Researcher: The target is ribosomal silencing factor RsfS from a Bacillota bacterium: MENSAQRGAKVAARAADWRKAEDVLILKMPEIMADTEYFVICSAPTDVQVRAIVNSITGAMADEGFEILRHEGRGTTNWVLLDYGNVVVHVFLEEDRRYYDLERLWADAERIAWA

The starting antibody Fv, numbered sequentially along each chain, is: VH: QVQLQQSGPGLVKPSGTLSLTCAVSGASISGGSIWSWVRQSPGRGLEWIGGIVLNRFPSYSPSLKSRVTMSVDQPKNQFSLHLTSVTAADTAVYYCARHERTNSYWGQGTLVTVSS VL: DIQLTQSPSSLSVSVGDRVTITCRASQAIINYFAWYQQKPGKAPKLLLYAASNRQSGVPSRFSGSGSGTDFTLTISSLQPEDFATYYCQHLGYQSFFGGGTKVEIK

A model of the two together, with the target as the first chain:
Amino acid sequence: MENSAQRGAKVAARAADWRKAEDVLILKMPEIMADTEYFVICSAPTDVQVRAIVNSITGAMADEGFEILRHEGRGTTNWVLLDYGNVVVHVFLEEDRRYYDLERLWADAERIAWA
Amino acid sequence: QVQLQQSGPGLVKPSGTLSLTCAVSGASISGGSIWSWVRQSPGRGLEWIGGIVLNRFPSYSPSLKSRVTMSVDQPKNQFSLHLTSVTAADTAVYYCARHERTNSYWGQGTLVTVSS
Amino acid sequence: DIQLTQSPSSLSVSVGDRVTITCRASQAIINYFAWYQQKPGKAPKLLLYAASNRQSGVPSRFSGSGSGTDFTLTISSLQPEDFATYYCQHLGYQSFFGGGTKVEIK
């Protein structure tokens, strides 16, 4: 059974994919992350594409009734963080995704199918 | 215009706890960056102490891991270093830093002396 | 853990000399590699990121090359303001610095 957080993660992932984000991932966070159930991680090779992906995600999430709590990196393209509470979305410029390598911190996390 | 301002005592007694704070302006501490502490013993090279990613997930130098903690005070836009059970070997200049792929921002440095 | 070995530990050189500093990693570097300059009493200053890209404001006489385990910083014609200590750094899940190379006036 899909809960609200998982539905939100999938909305974000599909919106990213619609705008051709690369390597879109949903990670199920461990229970020690009490405030956050899912990370959505994606990237793009250019500034323009990163901005388009962010706009697609924020629009789609708002349309589905998910309230954004924090928007970090507003006006930048290197690493944008969209915090919806139980779901946190990370949109990277491709080179910054490799630099920060968040996925390695959570290499054992369950990956959730979203297509 | 990202600026990092350090504070904390410059003298710590042996076996005590070294505590330093880095106040950040011009950027949010909860934004996407690596926030780190680095130290440099007199006449020696740079030693990475640890870093925090995503405002919550520290990674520490293996040689210091048992004695070090880092924390974030998001409302104050600050992050802190705590190093316990200090000895004279911990005497160093301590720097806080913000690391991005293309930029690095550093605090002014704090000399901490461990002496009775 | 990745160990970074810088060579040489010090150089005695003249203005105008070509300076080459090497950094060797104990394992291949998958993440980013950086070079820093540090002058006495100052915080380190980022010179090169991703092995070969100059930070804004860094003169073109500074260049970097290498991948995998072997990295090189070159100063094509040393200027008086370039006398400093240089550090390599591996940036990733954990971070490590090389031992430093002190560049001194002959």

Modeller: All structures and outcomes here come from computation, and none from measurement.

Researcher: What happens with VH H99V and VL N31Y together?

Modeller: Predicted affinity is much lower. In the starting design, VH His99 in CDR-H3 grazes the target's Tyr99 and Tyr100, while VL Asn31 in CDR-L1 hydrogen-bonds to the backbone of its Arg98. The variant has no reliable pose. Replacing asparagine with a bulky ring could cost that bond, but either mutation may be responsible.

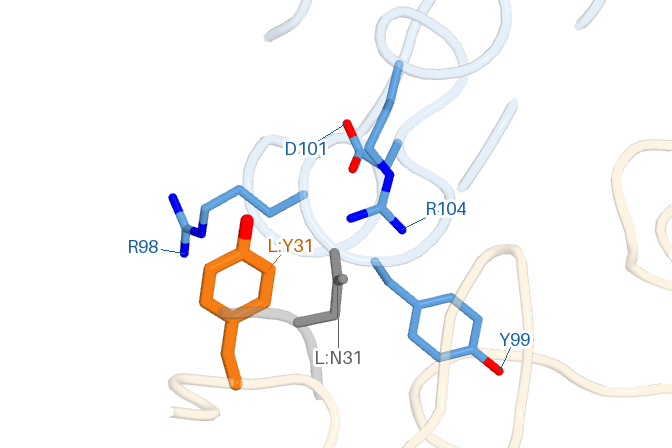
VL N31Y laid onto the earlier pose near the target's Arg98 and Tyr99, with the old side chain gray, the new one orange and target residues blue. Throughout, dashed lines are the polar contacts of just the one model drawn; the text follows the consensus of the predictions, so the two can differ.

Researcher: How about VH S28T, in CDR-H1?

Modeller: It gives lower predicted affinity. VH Ser28 hydrogen-bonds to the target's Glu72. Threonine keeps a hydroxyl, yet the complex cannot be placed with confidence. Perhaps the branched side chain changes the loop's shape or points that hydroxyl elsewhere.

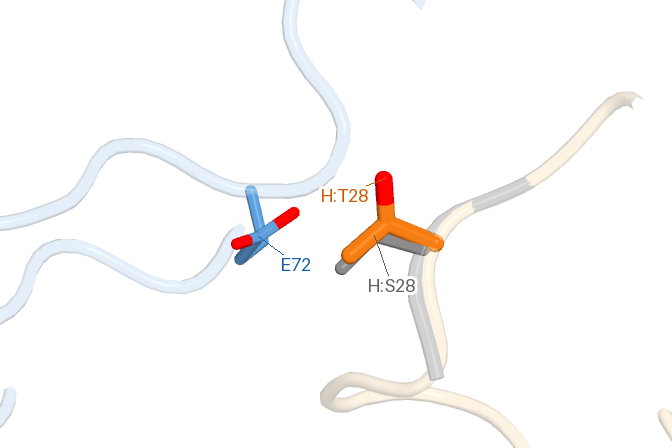
VH S28T laid onto the earlier pose beside the target's Glu72.

Researcher: What does VH S33Q do, further along that loop?

Modeller: Predicted affinity falls sharply. VH Ser33 only brushes the target's Trp79 and Tyr100, and with glutamine the pose is uncertain. A longer polar side chain may be hard to accommodate beside those aromatic rings.

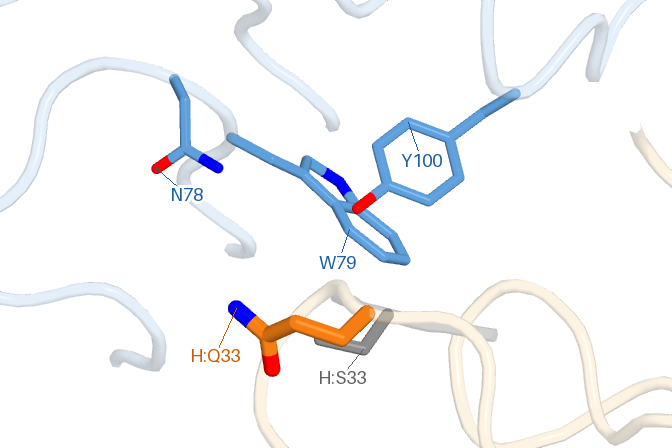
VH S33Q with the target's Asn78, Trp79 and Tyr100.

Researcher: And next door, VH G32R?

Modeller: Here predicted affinity is lower. VH Gly32 also lies just within reach of the target's Trp79 and Tyr100. No dependable pose emerges with arginine, which may need more room than this spot offers, or disfavor a backbone shape that glycine allows.

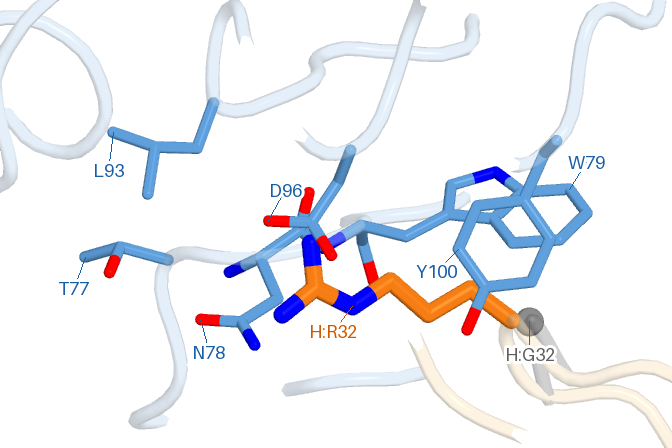
VH G32R laid onto the earlier pose near the target's Trp79, Asp96 and Tyr100.

Researcher: How does VH S33L compare?

Modeller: Predicted affinity is about unchanged, so the starting design remains the best design so far. The pose shifts, however. Where serine skimmed the target's Trp79 and Tyr100, leucine rests against its Leu105. VH Ile34 trades the target's Tyr100 for Leu105, VH Val53 gains its Trp106, and VH Arg56 meets its Asp83. Meanwhile VH Ser28 and Ser30 lose their hydrogen bonds to the target's Glu72.

The gains and losses seem to cancel. Unlike glutamine, leucine is purely hydrophobic, which may be why it finds an alternative fit.

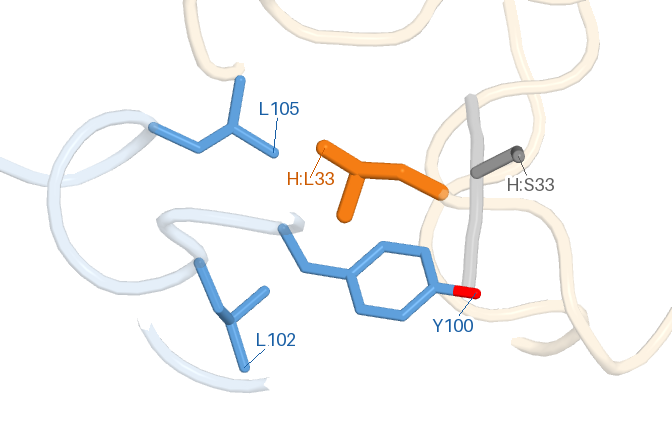
VH S33L, with the old binder laid onto the new pose, near the target's Tyr100, Leu102 and Leu105.

Researcher: What about VH S30G, also in CDR-H1?

Modeller: It leaves predicted affinity much the same, and is not kept. VH Ser30 hydrogen-bonds to the target's Arg70 and Glu72 and sits against the latter. Glycine hardly reaches either, and VH Leu54 also loses its packing with the target's His90. Serine's bonds apparently add little, perhaps because water can satisfy these charged groups equally well.

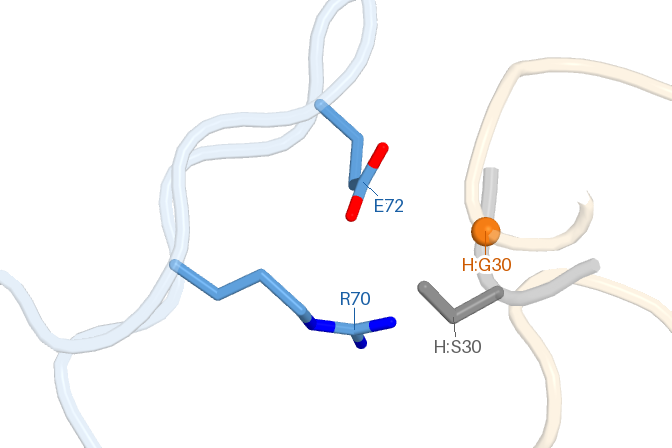
VH S30G with the target's Arg70 and Glu72.

Researcher: In CDR-H3, what comes of VH R101H?

Modeller: Far lower predicted affinity. VH Arg101 lies against the target's Glu95, Asp96 and Tyr99, forming salt bridges with the acidic residues. The histidine variant has no trustworthy pose. Histidine is shorter and mostly uncharged at neutral pH, so this acidic patch probably needs arginine's reach and positive charge.

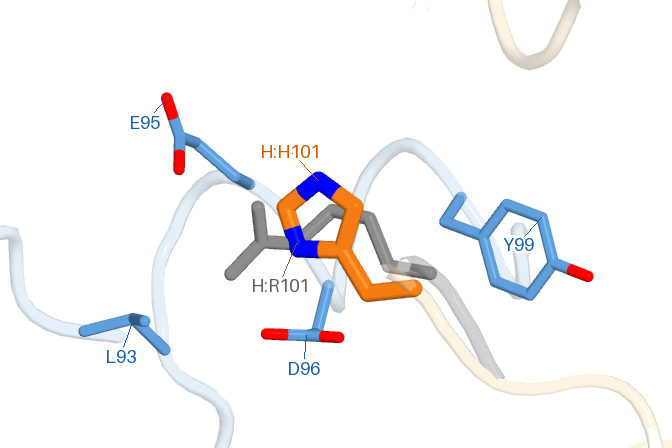
VH R101H laid onto the earlier pose near the target's Glu95, Asp96 and Tyr99.

Researcher: And VH S28G?

Modeller: Predicted affinity comes out lower, and the pose is unresolved. Glycine lacks the hydroxyl that bonds to the target's Glu72, and makes the loop more flexible. Since threonine also does poorly, this position seems to suit serine's particular size and geometry, beyond simply needing a hydroxyl.

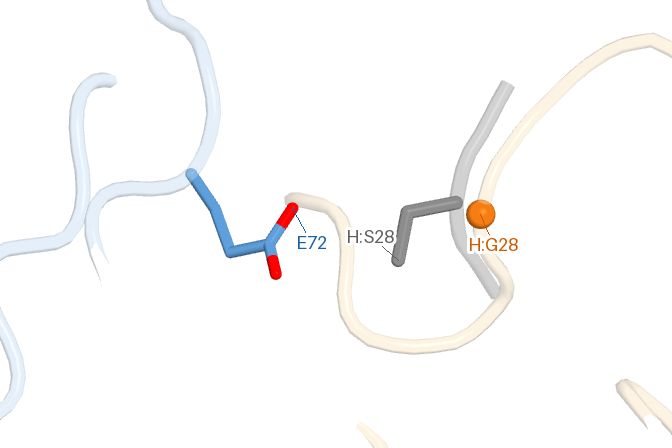
VH S28G with the target's Glu72.

Researcher: How does VH F57L fare, in CDR-H2?

Modeller: That variant has much lower predicted affinity. VH Phe57 nestles against the target's Met33 and Trp106, whereas leucine yields no convincing pose. Being hydrophobic appears insufficient here. A broad, flat ring can cover methionine and tryptophan surfaces in a way that a smaller, branched side chain may not.

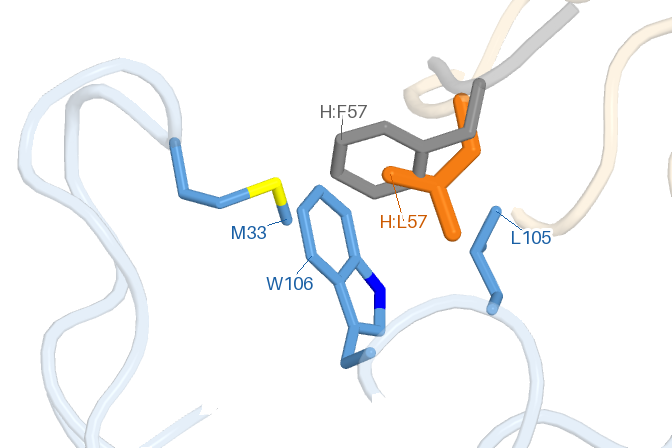
VH F57L with the target's Met33, Leu105 and Trp106.

Researcher: Back in CDR-H1, what is the effect of VH G31K?

Modeller: Predicted affinity is lower. VH Gly31 makes only glancing contact with the target's Glu72. Lysine might seem a natural partner for that acid, but the prediction settles on no clear pose. As at VH Gly32, the loop may depend on glycine's compactness or backbone freedom.

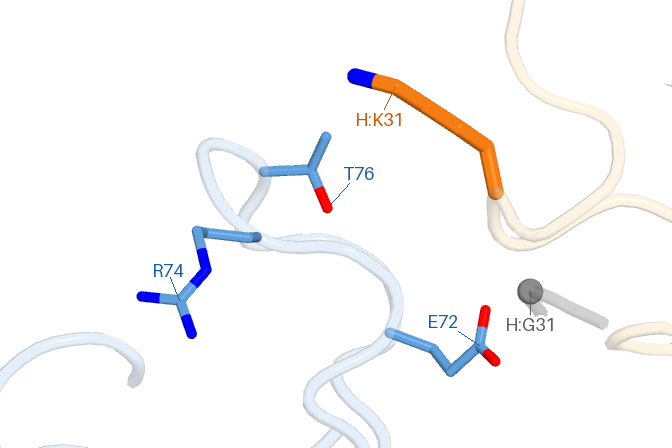
VH G31K with the target's Glu72, Arg74 and Thr76.

Researcher: What about VL G92R, in CDR-L3?

Modeller: The result is lower predicted affinity, with an uncertain pose. VL Gly92 has no consistent contact with the target, so the contacts don't explain this. One possibility is that arginine disturbs its neighbors, VL Leu91 and Tyr93, which lean on the target's Tyr99 and Leu105 respectively.

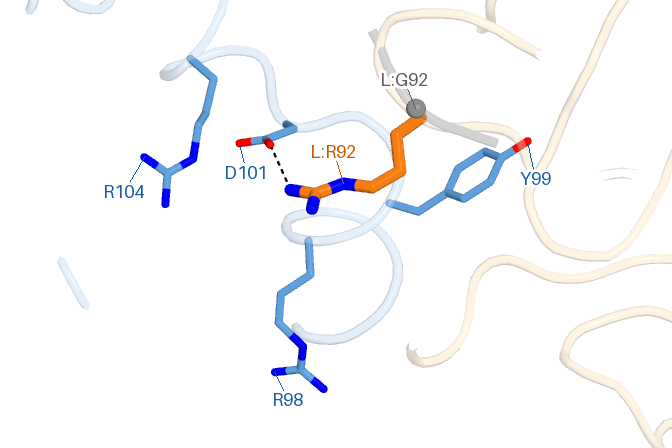
VL G92R with the target's Arg98, Tyr99, Asp101 and Arg104.

Researcher: What does VH S30Y do?

Modeller: Predicted affinity is higher, making this the best design so far. In place of serine's hydrogen bonds to the target's Arg70 and Glu72, tyrosine packs against those residues and Leu81, and hydrogen-bonds to its Asp83. The framework residue VH Gln74 loses its bond to the target's Arg70.

This fits the glycine result. Serine seems to contribute little, while a large ring can cover the target's strand surface and carry a hydroxyl to a more distant acid.

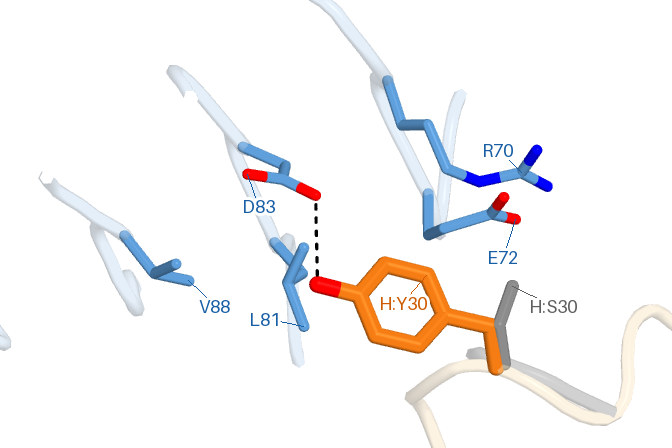
VH S30Y with the target's Arg70, Glu72, Leu81 and Asp83.

Researcher: On top of that, what about VH S33A with VL Y32F, in CDR-L1?

Modeller: Together they give higher predicted affinity, and both are carried forward. The contacts hardly change: VH Ala33 brushes the target's Trp79 and Tyr100 as serine did, and VL Phe32 lies against its Tyr99 as tyrosine did. Each mutation removes a hydroxyl, which might make burial beside aromatic rings less costly. Neither appears alone, so the credit cannot be divided.

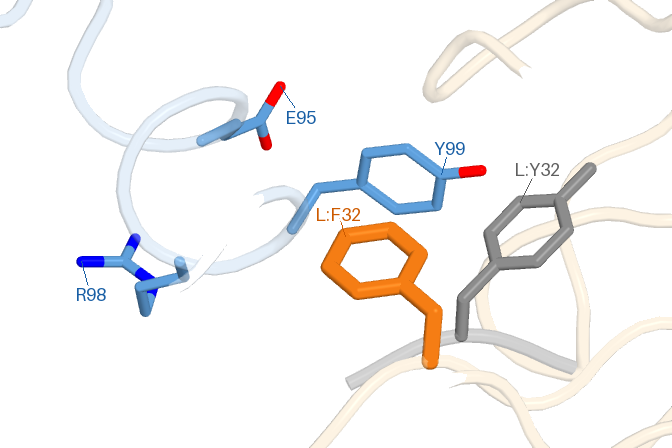
VL Y32F with the target's Glu95, Arg98 and Tyr99.

Researcher: What happens when VL L91Q is added, in CDR-L3?

Modeller: Predicted affinity rises again, and this variant becomes the best design so far. Both leucine and glutamine pack against the target's Tyr99, and no new hydrogen bond to the target appears. An amide can lie against an aromatic ring while tolerating water better than leucine does, but the contacts leave the gain unexplained.

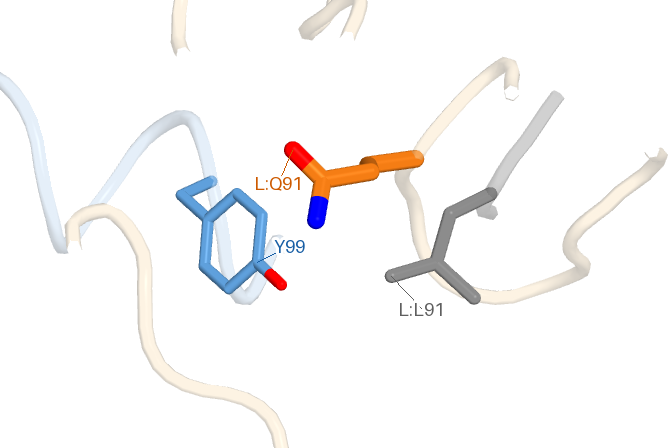
VL L91Q with the target's Tyr99.

Researcher: And VL Q94E, in the same loop?

Modeller: Predicted affinity holds about level, so the mutation is not kept. Neither glutamine nor glutamate makes lasting contact with the target, which probably explains why the added charge matters little. Elsewhere VH Ile34 picks up packing against the target's Tyr99, without an evident benefit.

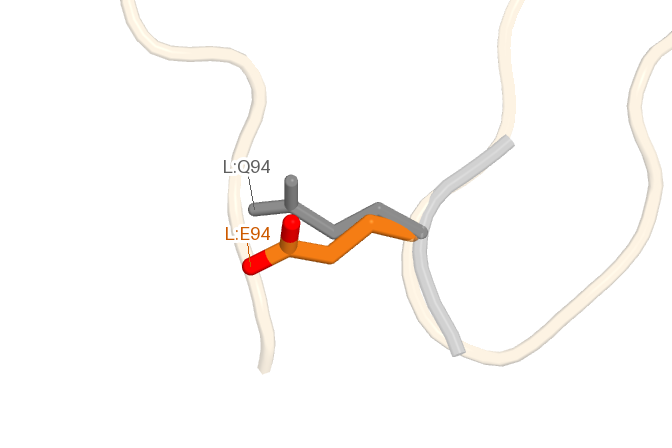
VL Q94E, with no target residue close enough to be drawn.

Researcher: Which design is best overall?

Modeller: The one combining VH S30Y and S33A with VL Y32F and L91Q. Its predicted affinity is far higher than the starting design's, and its modelled interface is confident.

Its sequence is: VH: QVQLQQSGPGLVKPSGTLSLTCAVSGASIYGGAIWSWVRQSPGRGLEWIGGIVLNRFPSYSPSLKSRVTMSVDQPKNQFSLHLTSVTAADTAVYYCARHERTNSYWGQGTLVTVSS VL: DIQLTQSPSSLSVSVGDRVTITCRASQAIINFFAWYQQKPGKAPKLLLYAASNRQSGVPSRFSGSGSGTDFTLTISSLQPEDFATYYCQHQGYQSFFGGGTKVEIK

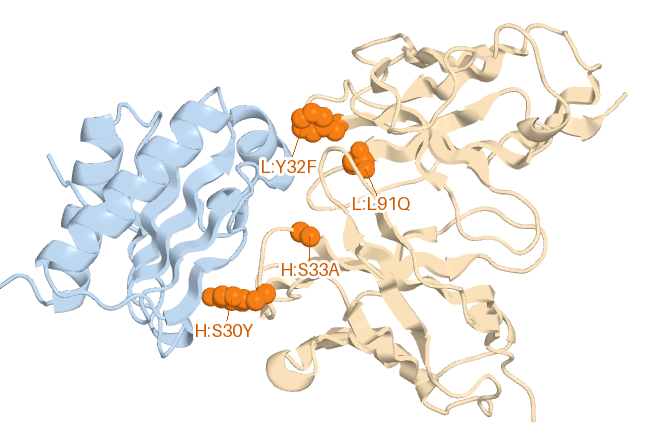
The whole final complex, with the target pale blue, the binder pale orange and side chains that differ from the start as orange spheres.

Researcher: So what does this target want from a binder?

Modeller: The predictions favor covering its aromatic and hydrophobic surface, supported by well-placed polar groups. Along the target's strands, that means tyrosine at VH 30 spanning Arg70, Glu72 and Leu81 and bonding to Asp83, with serine at VH 28 for Glu72. Hydrophobic VH Val53 and Leu54 cover the target's Trp79, with the leucine also reaching its Phe39, His90 and Leu102. Nearby, an aromatic ring at VH 57 suits the target's Met33 and Trp106, and VH Arg56 forms a salt bridge with its Asp35.

On the helical side, the target's Tyr99 is surrounded by VL Phe32, VL Gln91 and VH Arg101, and bonds to the backbone of VH Glu100. The long, positive arginine also packs against the target's Glu95 and keeps a salt bridge with its Asp96. VH Ile34 and the backbone of VH Gly32 engage the target's Tyr100, while VL Tyr93 covers its Leu105.

The predictions also favor keeping glycine at VH 31, VH 32 and VL 92, and a small residue at VH 33, where leucine shifts the pose for no gain. They argue against long, charged side chains in place of those glycines, glutamine at VH 33, threonine or glycine at VH 28, leucine at VH 57 and histidine at VH 101.